# Antibody loops against an HxlR family regulator

The binder, an antibody Fv, covers a mostly helical, acid-rich patch on a DNA-binding HxlR family transcriptional regulator from Methanococcus maripaludis. All structures and outcomes here come from computer predictions, not from measurements.

Target: MSILKLLSKAYATDVLNLLNERGEMYFGEILNELDIHKSNLSKLLAEIEENGLVSLKEVSENKRMPKKYYKLTKKGLEILNKCNEIEKIQSENE

Starting binder: VH: EVQLQQSGAELVKPGSSVKISCKTSGDPFGRYPKNWVKQSHGKSLEWIGNILTSLGKARYNQKFKGKATLTVDKSSSTAYIQLNSLTSEDSAVYYCARQSYVYGGGRYDYLDYWGQGTTLTVSS VL: DIVMTQSPASLSASVGDTVTITCRASEFIDDKLTWYQQKQGGSPQLLVYAASNLADAVPSRFSGSGSGTQFSLKINRLQPEDFGTYYCQHLELTTSAFGGGTKLEIK

Backbone model:
Amino acid sequence: MSILKLLSKAYATDVLNLLNERGEMYFGEILNELDIHKSNLSKLLAEIEENGLVSLKEVSENKRMPKKYYKLTKKGLEILNKCNEIEKIQSENE
Amino acid sequence: EVQLQQSGAELVKPGSSVKISCKTSGDPFGRYPKNWVKQSHGKSLEWIGNILTSLGKARYNQKFKGKATLTVDKSSSTAYIQLNSLTSEDSAVYYCARQSYVYGGGRYDYLDYWGQGTTLTVSS
Amino acid sequence: DIVMTQSPASLSASVGDTVTITCRASEFIDDKLTWYQQKQGGSPQLLVYAASNLADAVPSRFSGSGSGTQFSLKINRLQPEDFGTYYCQHLELTTSAFGGGTKLEIK
């Protein structure tokens, strides 16, 4: 999938901006911050991780389902910074 | 070097509203949440809330819901607090502060840069 | 909601003294505790984060300790510039609470 097509999906840049501002977050924290269905967030995060924009860390605490933690990669931060630069250019010439 | 510059002191009548600004320079505005803190006469600090500058999404101390509204203007790198239905109990110094974090076995948040404060006086 | 209880409310001490200020959380907060210093006429300034880590340019005579619900700020060999008010804070993504403050006055 084109990275531009991925970034145009609903909530895609919202997830990246949230991770940029808050740092590492587990799935439940991201879900609580965004008005998005759980299954849609799960699919979106999988695509973002597959494209190398975030990294995933699994942590087991009590022998049940491990918690999934997400954070921006270097690539993810660089791409997000370019997105923010594009938006800034558009707003400056208004 | 990061600076938070707040708008000047306000003297207002009961029942009115006021909007205090906090302009950021020296950092990427959208990277750091902005917090608002009330310091009443005496020494107490009260957390009013914070706002995610990238999303414009605010969180409030329950005590201040309905009293305070937090907003941001990314194009001017400015955060705002609006205080409504003012009474003498709202007379205080109001600070904005930048929220930063580090990782070190967990997430640790702190307020590393503060504005100079804005004195609000509500008098009849 | 988490309540931060700070003690003492005020403290008189002399230059050269060692003082300790305490802060107690009503719930377990691990080590997510921050200390601020506010000199008269100024804004609060970051002093200690993560219970024990000194902020930049903070003298080593300051030390923070504790975890769970009990925390302390210790100031060795008090200097004239250390007098003022000290606050603890618990801060998370969506919530925060400050302690009531400790005013450190010159004796």

H: and L: mark the binder's heavy and light chains, and residues without a prefix belong to the target. Numbering runs sequentially along each chain, not by an antibody scheme. Each design is compared with the parent, the best design so far.

At the start, CDR-H2 spans the target from Asp14 to Glu33, sharing Glu21 with CDR-H1. CDR-H3 lies along Arg22 to Glu24, while CDR-L3 meets Arg22 and Glu33.

## CDR-H1, CDR-H2 and the target helices

Q: What does H:G30M do in CDR-H1?

A: It is expected to enhance affinity greatly, and the design becomes the parent. Glycine only grazes Glu21, whereas methionine rests against Asn17 and Asn84, probably covering surface that glycine cannot reach. H:Leu55 also gains contact with Glu33 and Leu34, although CDR-H3 loses some of its hold.

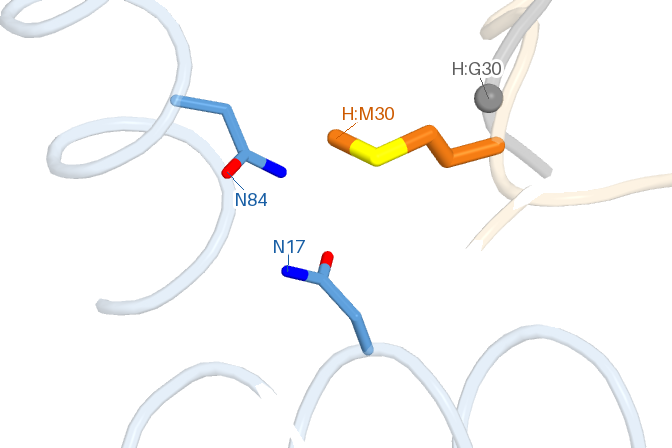
H:G30M beside Asn17 and Asn84, with the old side chain gray, the new one orange and target residues blue. In every panel, a dashed line is a polar contact in that particular model; some don't hold up in repeat predictions, and the text doesn't count them.

Q: How does H:Y32W/L52F/L55I fare?

A: This design is expected to be a much weaker binder, with no reliable placement on the target. In the parent, H:Leu52 lies against Glu21 and Arg22, and H:Leu55 nestles among Asp14, Leu18, Glu33 and Leu34. Reshaping both may spoil the fit, but the tryptophan could also contribute.

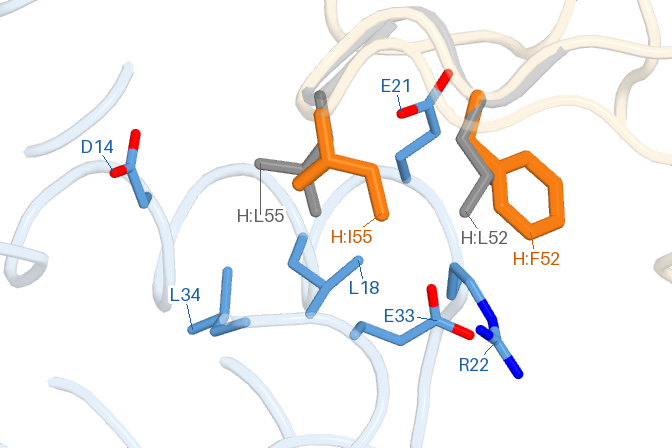
H:L55I and H:L52F with Leu18, Glu21, Arg22 and Leu34.

Q: What about H:Y32W/P33I/I51F?

A: The changes are predicted to weaken binding severely, leaving the complex uncertain. H:Pro33 sits against Glu21, which H:Tyr32 and H:Ile51 only brush. Three larger side chains may distort the loops there.

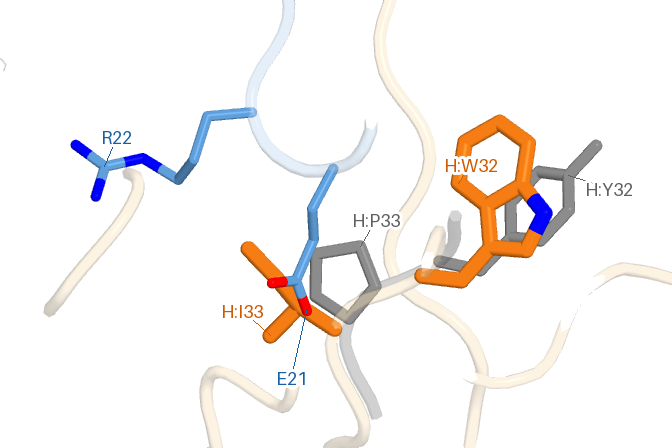
H:P33I and H:Y32W near Glu21 and Arg22.

Q: What follows from H:T53S/R59K in CDR-H2?

A: Predicted affinity is essentially unchanged, and the parent stays. Serine keeps the backbone hydrogen bond to Glu21 but loses threonine's additional one. Lysine gives up arginine's salt bridge to Glu33, yet also removes a positive charge from close to Arg22, so these effects may cancel.

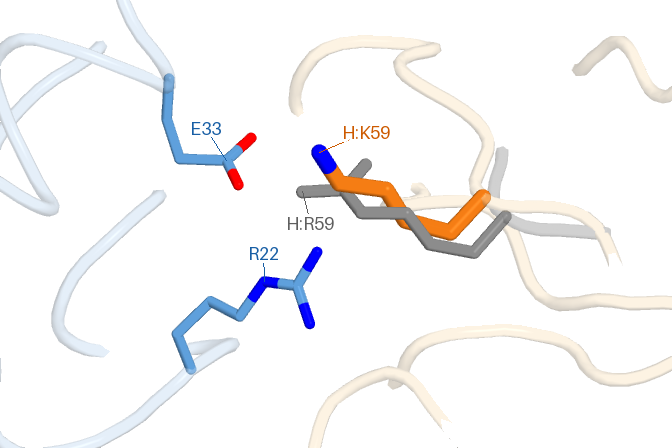
H:R59K with Arg22 and Glu33.

Q: How does the interface respond to H:Y32P/T53R/L55Y?

A: Affinity is expected to fall sharply, and no dependable binding mode emerges. Arginine replaces a small hydrogen-bonding partner of Glu21, and tyrosine replaces the leucine beside Leu18 and Leu34. Crowding is plausible, as is a proline-induced bend in CDR-H1.

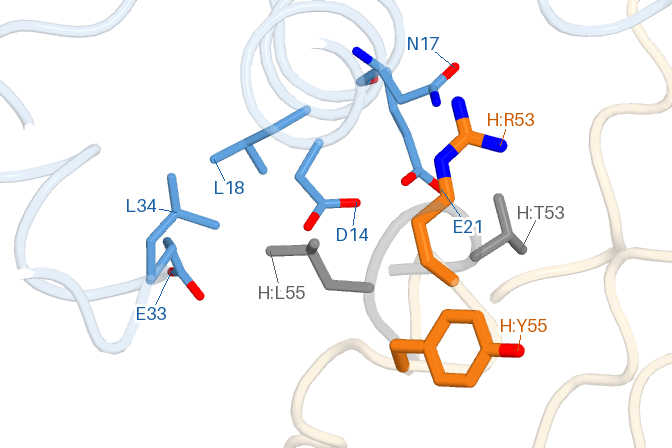
H:L55Y and H:T53R laid onto the parent's pose, near Leu18, Glu21 and Leu34.

Q: What happens with H:K57L alone?

A: It is predicted to weaken binding drastically, and the binder's position becomes unclear. H:Lys57 forms a salt bridge with Glu33 and hydrogen bonds to the backbone of Asn32 and Glu33. Leucine can do neither, which suggests that this helix end needs a charged hydrogen-bond donor.

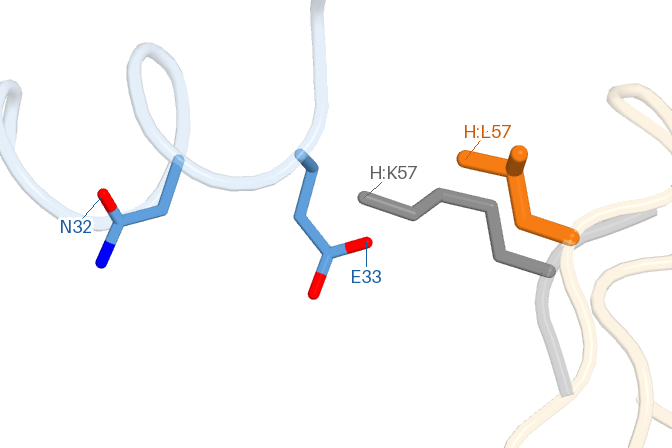
H:K57L beside Asn32 and Glu33.

Q: What is the effect of H:R31L/S54R/R107G?

A: A far weaker binder is expected, without a trustworthy modelled complex. In the parent, H:Arg31 leans on Asn20, H:Ser54 hydrogen bonds to Glu21, and H:Arg107 bonds to the Arg22 backbone. All three are disturbed together, so their shares cannot be separated.

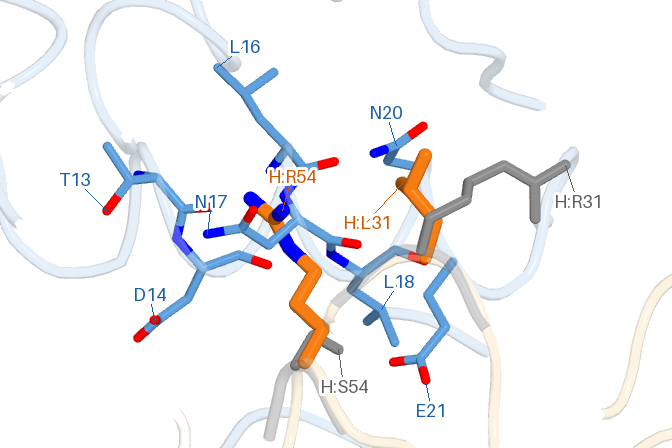
H:S54R and H:R31L laid onto the parent's pose, near Asn17, Asn20 and Glu21.

## The CDR3 loops and their neighbours

Q: What comes of H:Y110F/L:E92T/L:T94F?

A: The combination is expected to reduce affinity and is not kept. None of the original residues touches the target consistently. L:Phe94 now meets Arg22, but H:Leu55 loses contact with Leu18 and Glu33, and H:Lys57 loses its bond to Asn32. The new contact may come at the cost of CDR-H2's fit.

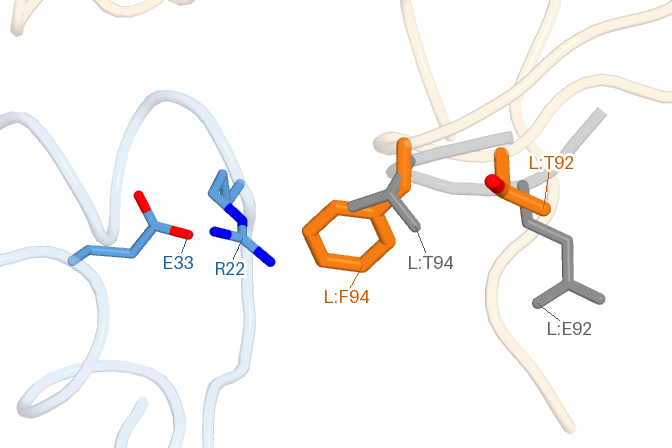
L:T94F and L:E92T with Arg22 and Glu33.

Q: How does H:Y32G/I51G compare with the parent?

A: It is predicted to weaken binding greatly, with no credible docking arrangement. Both original residues hardly reach Glu21, so lost contacts explain little. Their side chains may instead support the loops, which glycine would leave floppy.

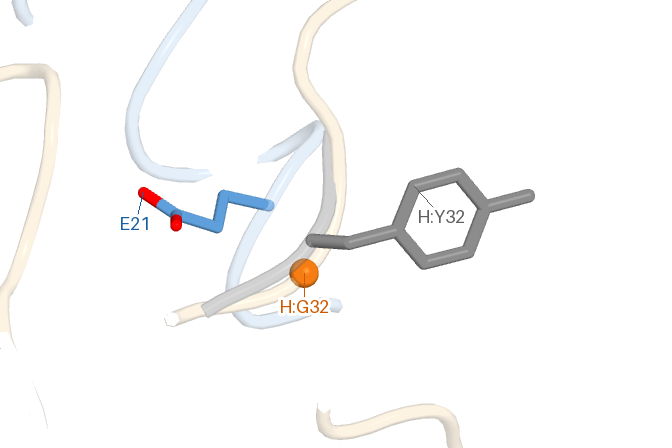
H:Y32G laid onto the parent's pose, near Glu21.

Q: What does H:T53S/Q99M bring?

A: This design is expected to be a stronger binder and takes over as parent. H:Ser53 retains only the backbone bond to Glu21, and position H:99 makes no lasting target contact before or after. H:Tyr101 regains a hydrogen bond to the Gly23 backbone, so methionine may help shape CDR-H3, though no design tests it alone.

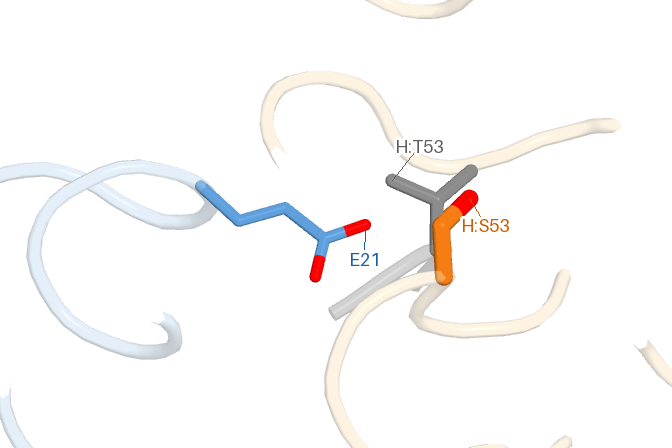
H:T53S beside Glu21.

Q: Where does H:M30I/H:S53T/L:T95S lead?

A: It is predicted to weaken binding, so the parent remains. Methionine lies against Asn17, while the shorter, branched isoleucine only skims Asn17, Glu21 and Asn84. That lost reach may outweigh the bond threonine restores to Glu21. Position L:95 has no persistent target contact either way.

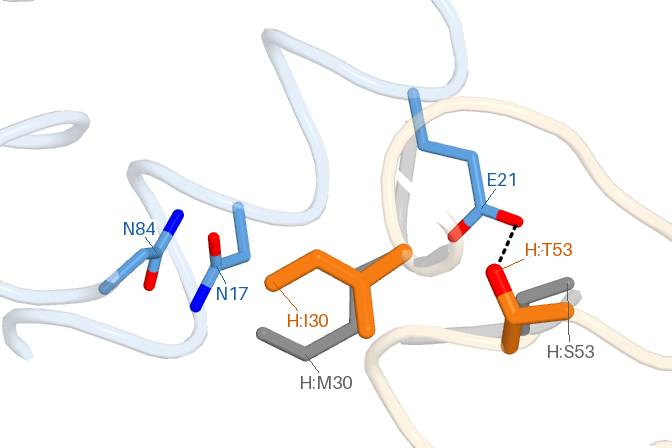
H:M30I and H:S53T with Asn17, Glu21 and Asn84.

Q: What results from H:Y32F/Y101T/Y103P?

A: These changes are expected to enhance affinity and are carried forward. The CDR-H3 tyrosines' backbone bonds to Gly23 and Glu24 disappear, but H:Thr101 hydrogen bonds to Arg22. H:Arg107 gains a bond to the Glu24 backbone and a salt bridge to Glu29, while H:Asp109 pairs with Arg22. Removing the two rings may let these charges meet. H:Phe32, like tyrosine, just grazes Glu21.

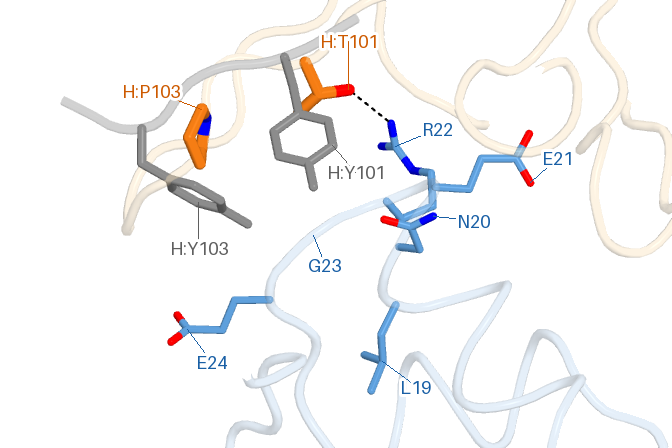
H:Y101T and H:Y103P with Arg22, Gly23 and Glu24.

## Glu21 and the surrounding surface

Q: What does the single change H:S54K do?

A: It is expected to reduce affinity steeply, and the complex can no longer be modelled with confidence. H:Ser54 fits against Asn17 and hydrogen bonds to Glu21 through backbone and side chain. Lysine complements glutamate's charge but is probably too long here, consistent with the earlier arginine design.

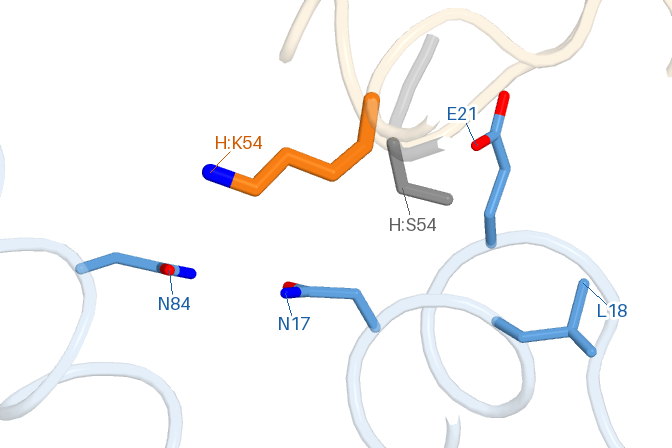
H:S54K among Asn17, Leu18, Glu21 and Asn84.

Q: How does H:M30R/L55F/R107T perform?

A: The design is expected to be a much weaker binder. H:Arg30 adds a hydrogen bond to Asn84, but H:Phe55 keeps Leu18 and Leu34 while losing Asp14. H:Thr107 gives up the Glu29 salt bridge and the backbone bonds to Arg22 and Glu24, plausibly the largest cost.

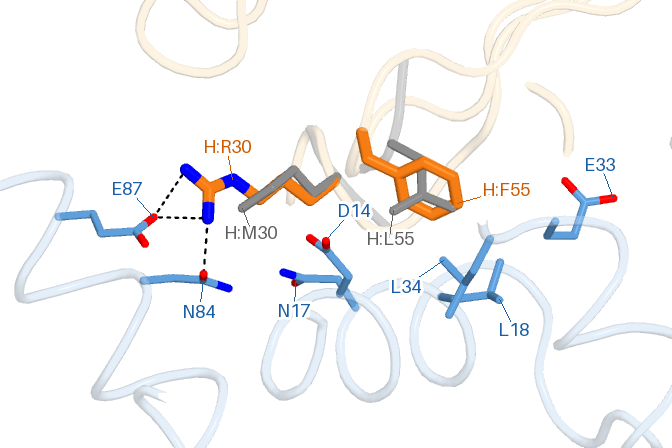
H:L55F and H:M30R with Asp14, Leu18, Leu34 and Asn84.

Q: What is the outcome of H:P33T/H:P103D/L:E92T?

A: It is predicted to strengthen binding, making this the new parent. Proline merely rests on Glu21, whereas H:Thr33 hydrogen bonds to it through both backbone and side chain, a likely source of the gain. H:Met30 also recovers contact with Asn17. H:Asp103 brings a potentially unfavorable negative charge near Glu24, and L:Thr92 has no consistent target contact.

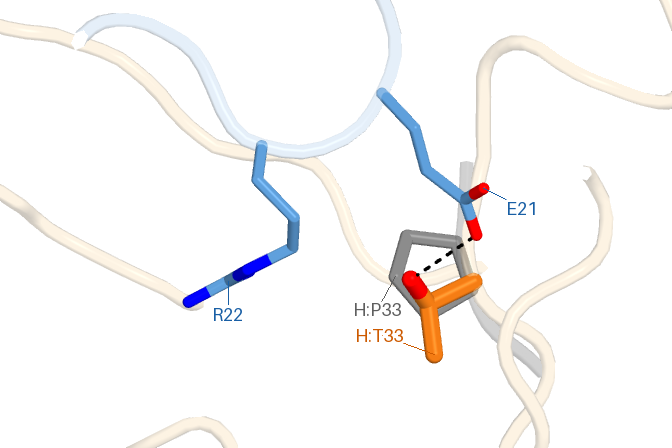
H:P33T beside Glu21 and Arg22.

Q: What happens with H:L52I/S53G?

A: Predicted affinity drops sharply, and the changes are dropped. H:Leu52 fits against Glu21, Arg22 and Glu33, but isoleucine only brushes the two glutamates. Glycine loses serine's backbone bond to Glu21, and H:Met30 slips off Asn17. Altered branching and added flexibility may together loosen CDR-H2.

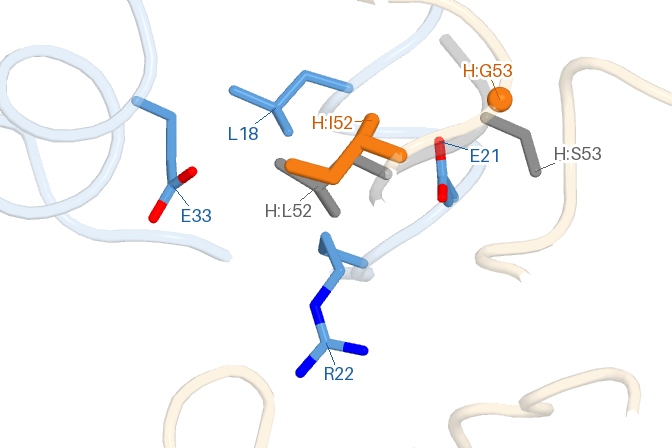
H:L52I and H:S53G with Glu21, Arg22 and Glu33.

## The whole interface

The best design carries H:G30M/Y32F/P33T/T53S/Q99M/Y101T/Y103D and L:E92T. Its interface is modelled with confidence, and it is expected to be a much stronger binder than the starting antibody.

Final binder: VH: EVQLQQSGAELVKPGSSVKISCKTSGDPFMRFTKNWVKQSHGKSLEWIGNILSSLGKARYNQKFKGKATLTVDKSSSTAYIQLNSLTSEDSAVYYCARMSTVDGGGRYDYLDYWGQGTTLTVSS VL: DIVMTQSPASLSASVGDTVTITCRASEFIDDKLTWYQQKQGGSPQLLVYAASNLADAVPSRFSGSGSGTQFSLKINRLQPEDFGTYYCQHLTLTTSAFGGGTKLEIK

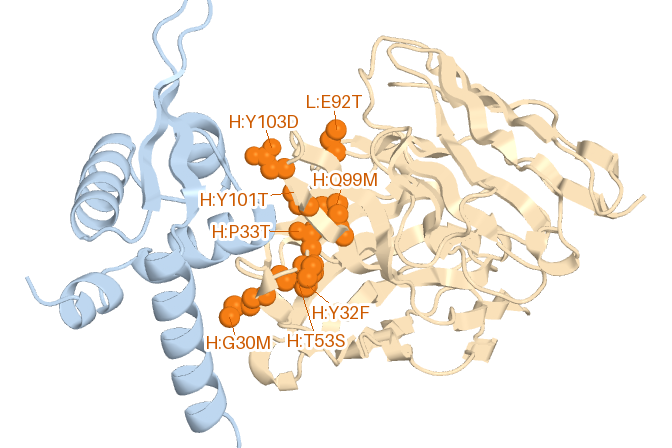
The final complex, with the target pale blue, the binder pale orange and side chains that differ from the start as orange spheres.

The predictions favor small hydrogen-bonding residues around Glu21: threonine at H:33, serine or threonine at H:53, and serine at H:54. They favor methionine at H:30 to reach Asn17 and Asn84, and leucines at H:52 and H:55 to fit the helical surface. Charge is best placed where it finds a partner, with H:Lys57 at Glu33, H:Arg107 at Glu29 and H:Asp109 at Arg22, alongside a compact H:Thr101.

The clearest things to avoid are a long basic side chain at H:54 and loss of the lysine at H:57. Replacing either leucine, shortening H:Arg107, or straying from tyrosine or phenylalanine at H:32 also looks unfavorable, though that evidence comes only from combined changes.